# Antibody mutations at the surface of a Vellamovirus nuclease

The target is the head completion nuclease from Vellamovirus (residues unprefixed): MYFCDMNTSIVEWGSEEVIIPYRCPTDGRVHRYYPDFYIKVVSKSGMVSKYLIEVKPKKQTQAPNEKPKRKTASWRREVLTYAKNRAKWSAAEDFCEDRQMKFLILTEEHLGV

The starting antibody Fv (heavy chain H:, light chain L:, each numbered sequentially): VH: EVQLVESGGGLVKPGGSLKLSCAASGFKVDKRDMSWVRQTPEKRLEWVAMILPDWIFQYYPDSVKGRFTISRDNAKNTLYLQMSSLRSEDTAMYYCARESPGPFLKYWGQGTLVTVSA VL: DIQMTQSPASQSASLGESVTITCLASQTEDDDIAWYQQKPGKSPQLLIYAADNRRDGVPSRFSGSGSGTKFSFKISSLQAEDFVSYYCQQGYRFPETFGGGTKLEIK

Computed backbone of the complex, before any changes:
Amino acid sequence: MYFCDMNTSIVEWGSEEVIIPYRCPTDGRVHRYYPDFYIKVVSKSGMVSKYLIEVKPKKQTQAPNEKPKRKTASWRREVLTYAKNRAKWSAAEDFCEDRQMKFLILTEEHLGV
Amino acid sequence: EVQLVESGGGLVKPGGSLKLSCAASGFKVDKRDMSWVRQTPEKRLEWVAMILPDWIFQYYPDSVKGRFTISRDNAKNTLYLQMSSLRSEDTAMYYCARESPGPFLKYWGQGTLVTVSA
Amino acid sequence: DIQMTQSPASQSASLGESVTITCLASQTEDDDIAWYQQKPGKSPQLLIYAADNRRDGVPSRFSGSGSGTKFSFKISSLQAEDFVSYYCQQGYRFPETFGGGTKLEIK
């Protein structure tokens, strides 16, 4: 919502209205993913841009250490979380390719917090 | 434009090994679900391996598990299938493919032929 | 494993006719069935995904339908280039599996 309020060119948006199937690495089965936002914007020049947006903590966008000193339970959970997010984001990017959209991940740094 | 080009097929004796390559362009192999699918001489299509966009998760059917290994080299943007303990029933045209959500195989290479014969 | 039973294995038809190809899944499935066309000497090419969605650039004479365990693929007004092979596929449950194929032959 903060991003939407700062962009006076926003002409269309939705919250959790897009459904994307993805293959979940934990069980190998197809699950459903609902990106946080869909936004359509028009620039001052009239150029139309469409975005599919996920909001995530920066920590969850970063790959875990591939070769830790110990493979702790905490490290294993971090790896699985990252793998699941990579699968979702890959599916979202593929969805956007067919629809002339761009997938964006916004973190606390992008949102000014 | 997305392109997939397989190589490394050939004639091999039972019990032998072979490594297939799939050079990708137009996208990054570490950002998509990638699969190997084979077509037997009887024209049956069989999925044989998948690798997800992470470093831990690869999947195989029981028919090839323990004998085939899918891997990738992200710097070369190339997918691999290492095959070992080959059997005559592994004779097939081997395709690499990029999976799309849903799932379905949106892009296919042209294939590389593997023949396992005494 | 989900078995995909595709029928018929072969079908003869004339130009301008319509044909229907059927896939039966051994367990109830969502709409995650795909249909592929394969021309001789070429790799399979995706035509239909999610049971009834045509890929961009696929002629409207190709259509898909179905849910649960029964899925259908129809070609209306057959053209000469349509007399090739067709496959169905499910992939949301491992292992991914294909139907046995249907070869369409001109009568």

All structures and binding effects here come from computation, not experiment.

## Contacts with Arg86, Pro25 and Arg23

Problem 1. In CDR-H1, the backbone of H:Asp30 hydrogen-bonds to Arg86. What follows from mutating H:aspartate 30 to glutamate?

Solution. Predicted affinity is essentially unchanged, so the starting design remains the parent. H:Glu30 holds no steady contact, while H:Glu99 gains a salt bridge with Arg23, perhaps compensating.

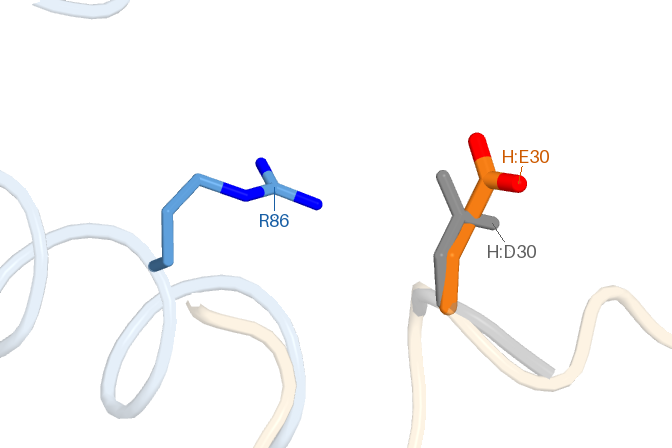
H:Aspartate 30 to glutamate near Arg86, with the old side chain gray, the new one orange and target residues blue. These views use one predicted model apiece and draw its polar contacts as dashes; a bond that most other predictions lack is treated as absent in the text.

Problem 2. H:Leu52 in CDR-H2 rests against Pro25. How does H:leucine 52 to isoleucine fare?

Solution. It underperforms in silico. No reliable pose emerges, but branching closer to the backbone may spoil the fit.

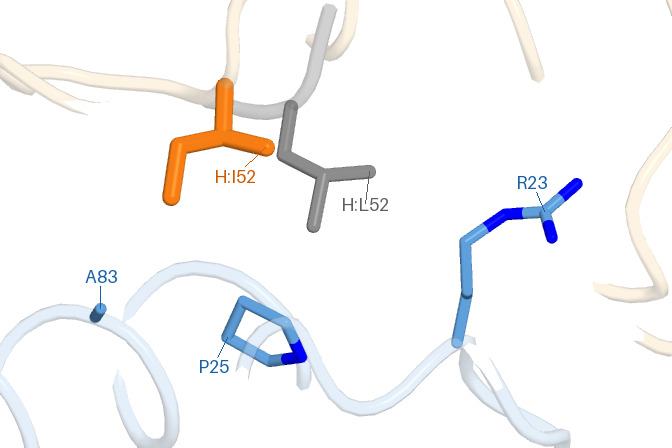
H:Leucine 52 to isoleucine, with Arg23, Pro25 and Ala83.

Problem 3. L:Gly91 in CDR-L3 hydrogen-bonds to Arg23 through its backbone. What does L:glycine 91 to proline do?

Solution. The mutation is expected to reduce affinity. Its pose is uncertain; proline's ring may forbid a backbone shape that glycine allows.

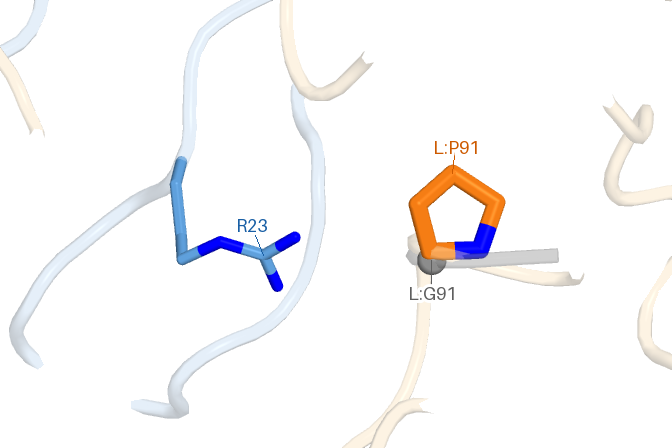
L:Glycine 91 to proline, beside Arg23.

Problem 4. H:Pro53 in CDR-H2 lies against Arg86 and accepts a backbone hydrogen bond from it. What about H:proline 53 to leucine?

Solution. The predicted loss is large, with no dependable pose. The loop may need proline's rigidity or compactness.

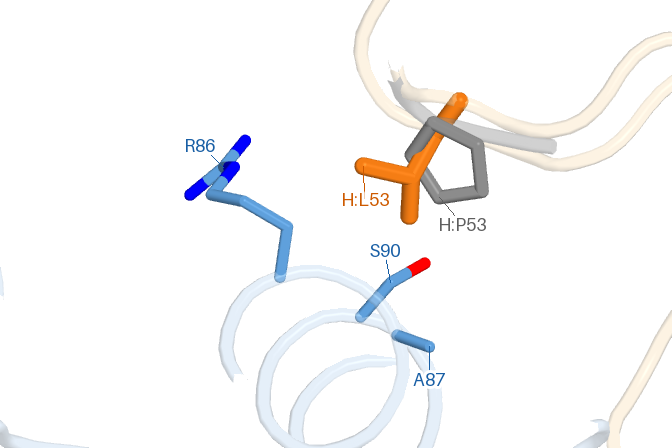
H:Proline 53 to leucine, with Arg86, Ala87 and Ser90.

## Around Val30, Ser90 and Asp94

Problem 5. The ring of L:Tyr92 in CDR-L3 contacts Val30. What happens on changing L:tyrosine 92 to alanine?

Solution. This design far outperforms the parent in silico and replaces it. L:Ala92 only grazes Arg23, Gly28, Arg29 and Val30. H:Pro101 trades contact with Asp94 for Tyr22, and H:Lys106 gains a salt bridge with Asp94. Removing the ring may let neighbouring loops settle better.

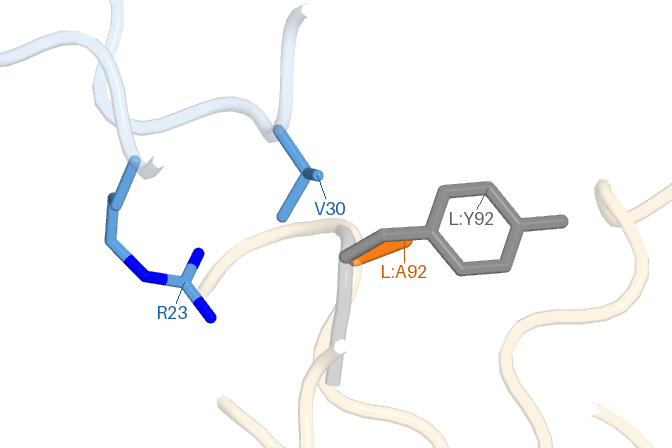
L:Tyrosine 92 to alanine, with Arg23 and Val30.

Problem 6. H:Pro101 in CDR-H3 nestles against Tyr22 and Ala91. How does H:proline 101 to histidine compare?

Solution. Affinity is expected to fall. Histidine hydrogen-bonds to Asp98 and, through its backbone, Asp94. However, H:Pro53 loses Arg86 and H:Lys106 loses Asp94, suggesting that the new bonds come at the cost of the overall fit.

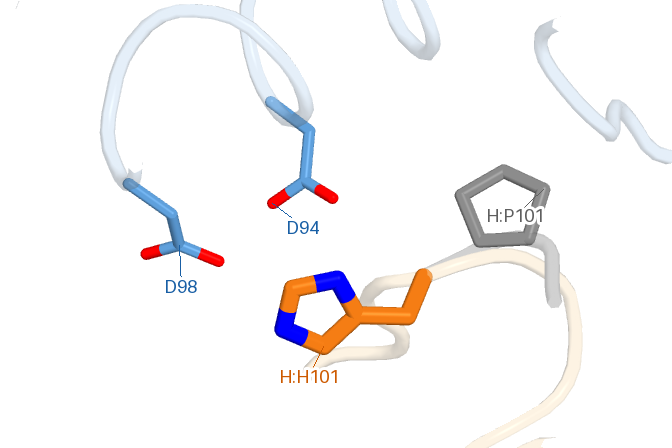
H:Proline 101 to histidine near Asp94 and Asp98, with the old binder overlaid on the new pose.

Problem 7. H:Pro53 now touches Ser90 as well as Arg86. What does this trial's mutation, H:proline 53 to glutamine, bring?

Solution. It brings a large predicted loss. Glutamine touches Arg86 and hydrogen-bonds to Ser90, but the backbone bonds to Arg86 from this position and H:Asp30 disappear. H:Phe57 also leaves Ala83, and H:Lys106 leaves Asp94. As with leucine, a longer, flexible residue may unsettle the loop.

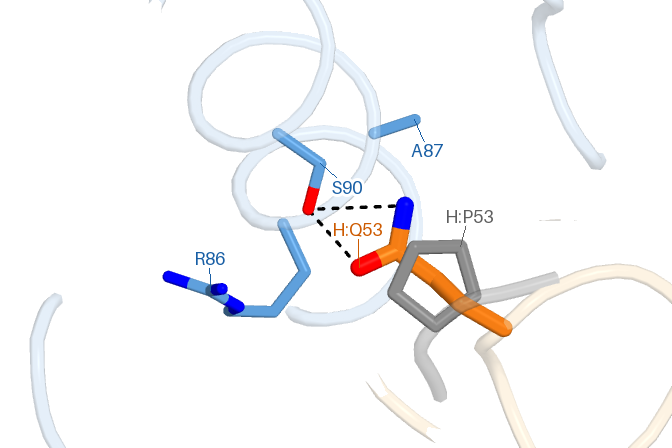
H:Proline 53 to glutamine, with Arg86, Ala87 and Ser90.

Problem 8. H:Ser100 in CDR-H3 hydrogen-bonds to Asp94. What is the effect of H:serine 100 to isoleucine?

Solution. The design underperforms badly in silico and has no trustworthy pose. Isoleucine lacks the hydroxyl and probably pushes nonpolar bulk against a carboxylate.

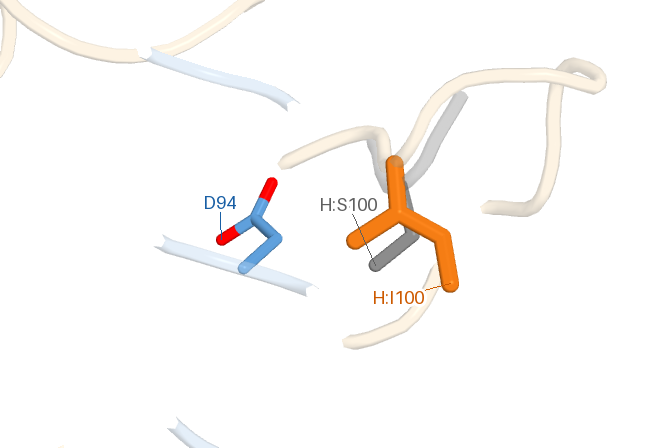
H:Serine 100 to isoleucine, beside Asp94.

## Arg23 and the helix from Arg86 to Asp98

Problem 9. L:Glu96 in CDR-L3 forms a salt bridge with Arg23. What follows from L:glutamate 96 to lysine?

Solution. Affinity is expected to drop sharply. Lysine puts a positive charge near Arg23, likely turning attraction into repulsion.

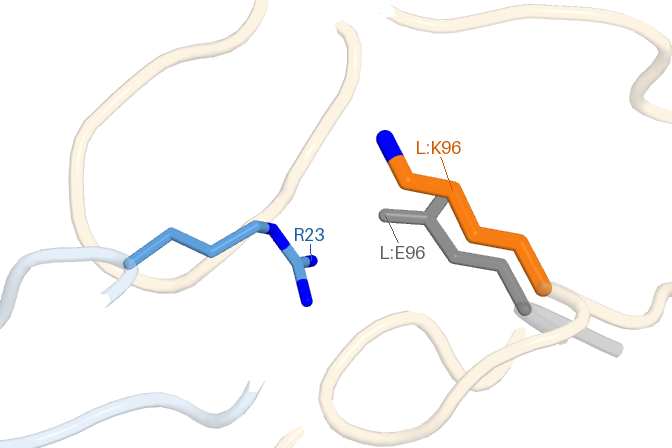
L:Glutamate 96 to lysine, beside Arg23.

Problem 10. H:Arg32 in CDR-H1 forms salt bridges with Glu93 and Glu97. How does H:arginine 32 to glutamate perform?

Solution. A large loss is predicted. The pose is unresolved, but this acidic patch would plausibly repel another carboxylate.

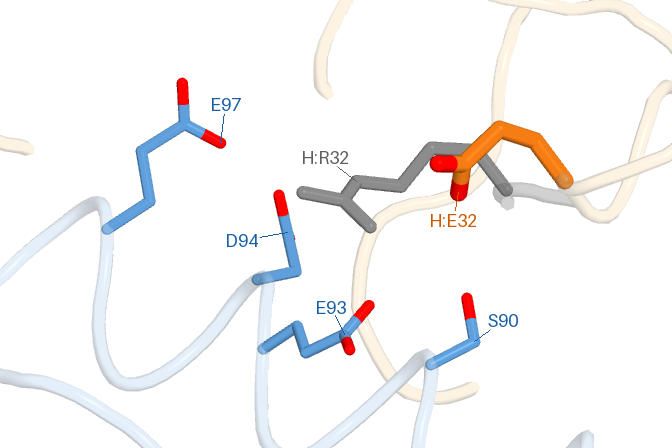
H:Arginine 32 to glutamate, with Ser90, Glu93, Asp94 and Glu97.

Problem 11. Return to H:Pro53, against Arg86 and Ser90. What does H:proline 53 to tryptophan do?

Solution. It falls far below the parent in silico, without a credible pose. Leucine, glutamine and tryptophan differ chemically, so their shared cost probably reflects added size or the missing proline constraint.

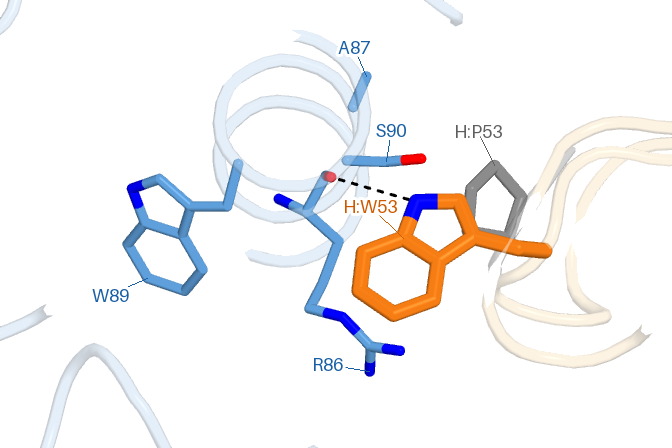
H:Proline 53 to tryptophan, with Arg86, Ala87, Trp89 and Ser90.

Problem 12. H:Arg32 still pairs with Glu93 and Glu97. What happens with H:arginine 32 to valine?

Solution. The predicted loss is again large. Valine merely brushes Ser90, the arginine's salt bridges vanish, and H:Lys106 loses Glu97. Avoiding repulsion seems insufficient: the site appears to need a positive charge.

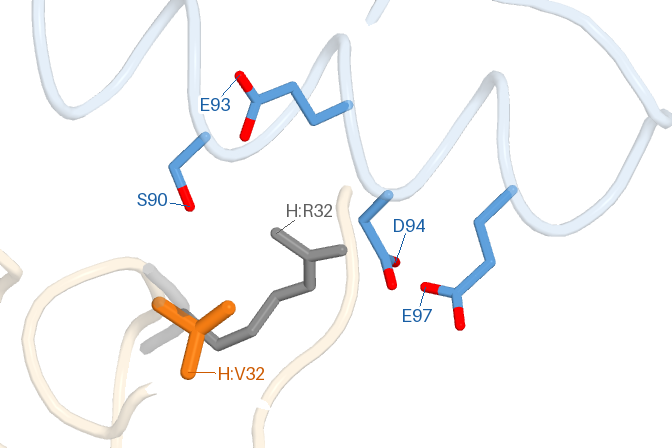
H:Arginine 32 to valine, with Ser90, Glu93, Asp94 and Glu97.

Problem 13. H:Lys106 in CDR-H3 forms salt bridges with Asp94, Glu97 and Asp98. How does H:lysine 106 to tyrosine fare?

Solution. The mutation is expected to reduce affinity greatly. No pose is secure, though a neutral ring presumably cannot balance these clustered acids.

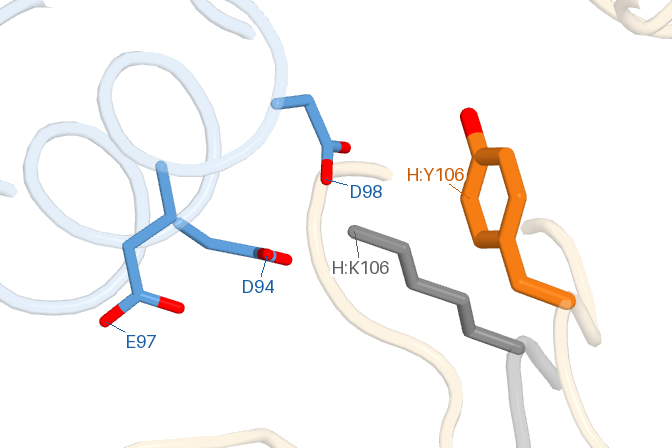
H:Lysine 106 to tyrosine, with Asp94, Glu97 and Asp98.

## The light-chain loops and the acidic patch

Problem 14. L:Phe94 in CDR-L3 lies against Arg23 and Gly28. What comes of L:phenylalanine 94 to tyrosine?

Solution. The result is a large predicted loss. Tyrosine scarcely touches either residue, and H:Lys106 loses Glu97. There may be no room for the added hydroxyl.

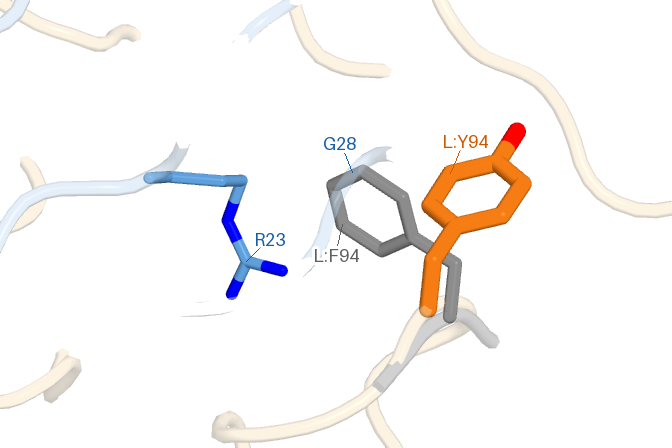
L:Phenylalanine 94 to tyrosine, with Arg23 and Gly28.

Problem 15. At the same contact with Arg23 and Gly28, what about L:phenylalanine 94 to leucine?

Solution. This is a predicted gain, and the design becomes the parent. Leucine keeps Gly28 and releases Arg23. H:Tyr59 gains packing against Pro25, although H:Pro53 loses its Arg86 hydrogen bond and Ser90 contact. Taken with tyrosine, this suggests a site suited to a smaller nonpolar residue.

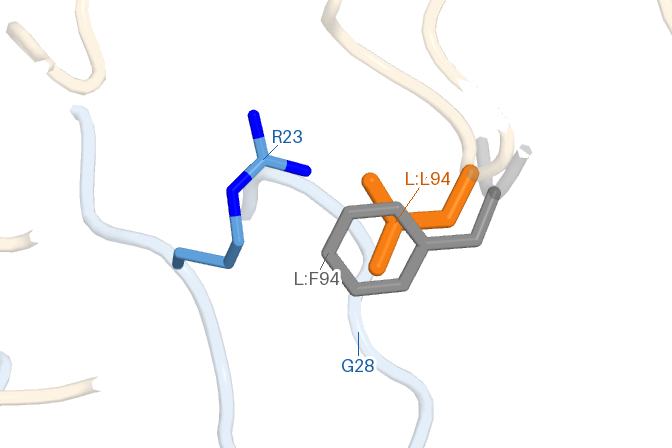
L:Phenylalanine 94 to leucine, with Arg23 and Gly28.

Problem 16. H:Arg32 bridges Glu93 and Glu97. How does H:arginine 32 to lysine compare?

Solution. It underperforms in silico. Lysine pairs with Asp94 and Glu97 but misses Glu93, H:Lys31 comes near the like-charged Arg86, and packing against Leu80 and Pro25 is partly lost. Keeping the charge seems to limit the cost, but arginine's reach and broad tip probably matter too.

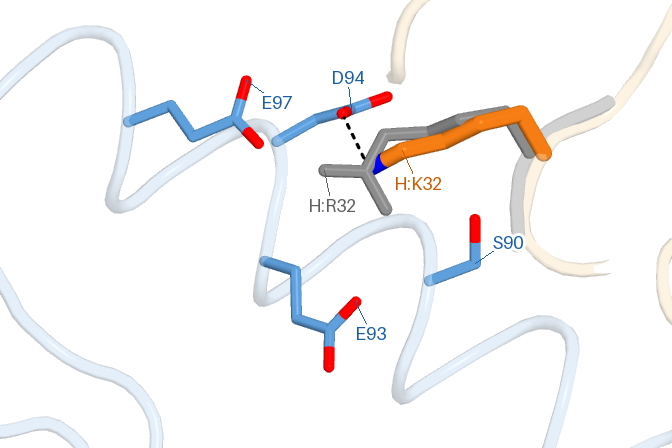
H:Arginine 32 to lysine, with Ser90, Glu93, Asp94 and Glu97.

Problem 17. L:Asp32 in CDR-L1 forms a salt bridge with the target's Arg32. What follows from L:aspartate 32 to tyrosine?

Solution. Predicted affinity holds about level, and the parent is kept. Tyrosine lies against Pro21 and Val30, and this packing may offset the lost bridge.

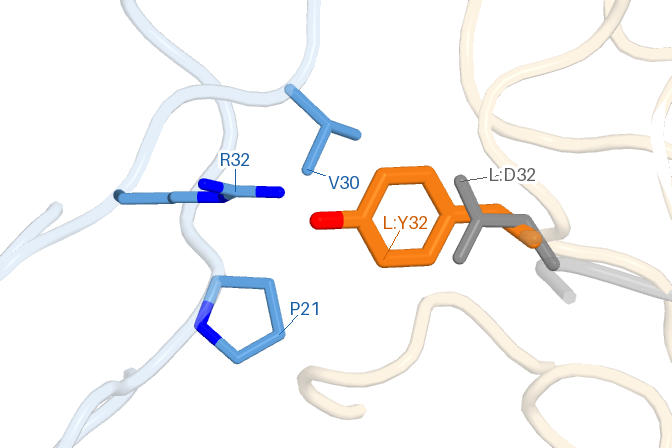
L:Aspartate 32 to tyrosine, with the target's Pro21, Val30 and Arg32.

## What the target wants from a binder

The best design comes from trial 15, combining L:tyrosine 92 to alanine with L:phenylalanine 94 to leucine. It far outperforms the start in silico, and its modelled interface is moderately confident.

Its sequence: VH: EVQLVESGGGLVKPGGSLKLSCAASGFKVDKRDMSWVRQTPEKRLEWVAMILPDWIFQYYPDSVKGRFTISRDNAKNTLYLQMSSLRSEDTAMYYCARESPGPFLKYWGQGTLVTVSA VL: DIQMTQSPASQSASLGESVTITCLASQTEDDDIAWYQQKPGKSPQLLIYAADNRRDGVPSRFSGSGSGTKFSFKISSLQAEDFVSYYCQQGARLPETFGGGTKLEIK

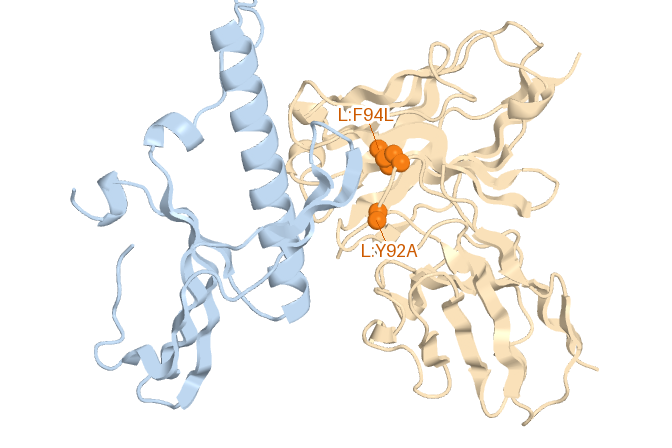
The final complex, with the target pale blue, the binder pale orange and the mutated side chains as orange spheres.

The predictions favor matched charges. The acidic patch of Glu93, Asp94, Glu97 and Asp98 suits H:Arg32 and H:Lys106, with the small, polar H:Ser100 at Asp94. H:Arg98 also pairs there but is untested. The target's Arg23 suits the acidic L:Glu96.

Near Gly28 and Val30, they favor modest nonpolar side chains: L:Leu94, and L:Ala92, whose backbone hydrogen-bonds to Val30 in the final model. They also favor keeping H:Leu52 against Pro25, along with H:Pro53, H:Pro101 and L:Gly91, which probably shape their loops. H:Trp55, H:Ile56, H:Phe57 and H:Tyr59 supply further, untested packing around Val79, Ala83 and Pro25.

Glutamate at H:30 and tyrosine at L:32 appear tolerated. The predictions argue against reversing or removing the charges facing the acidic patch, placing a positive charge beside Arg23, enlarging H:53 or H:100, and putting tyrosine at L:92 or L:94.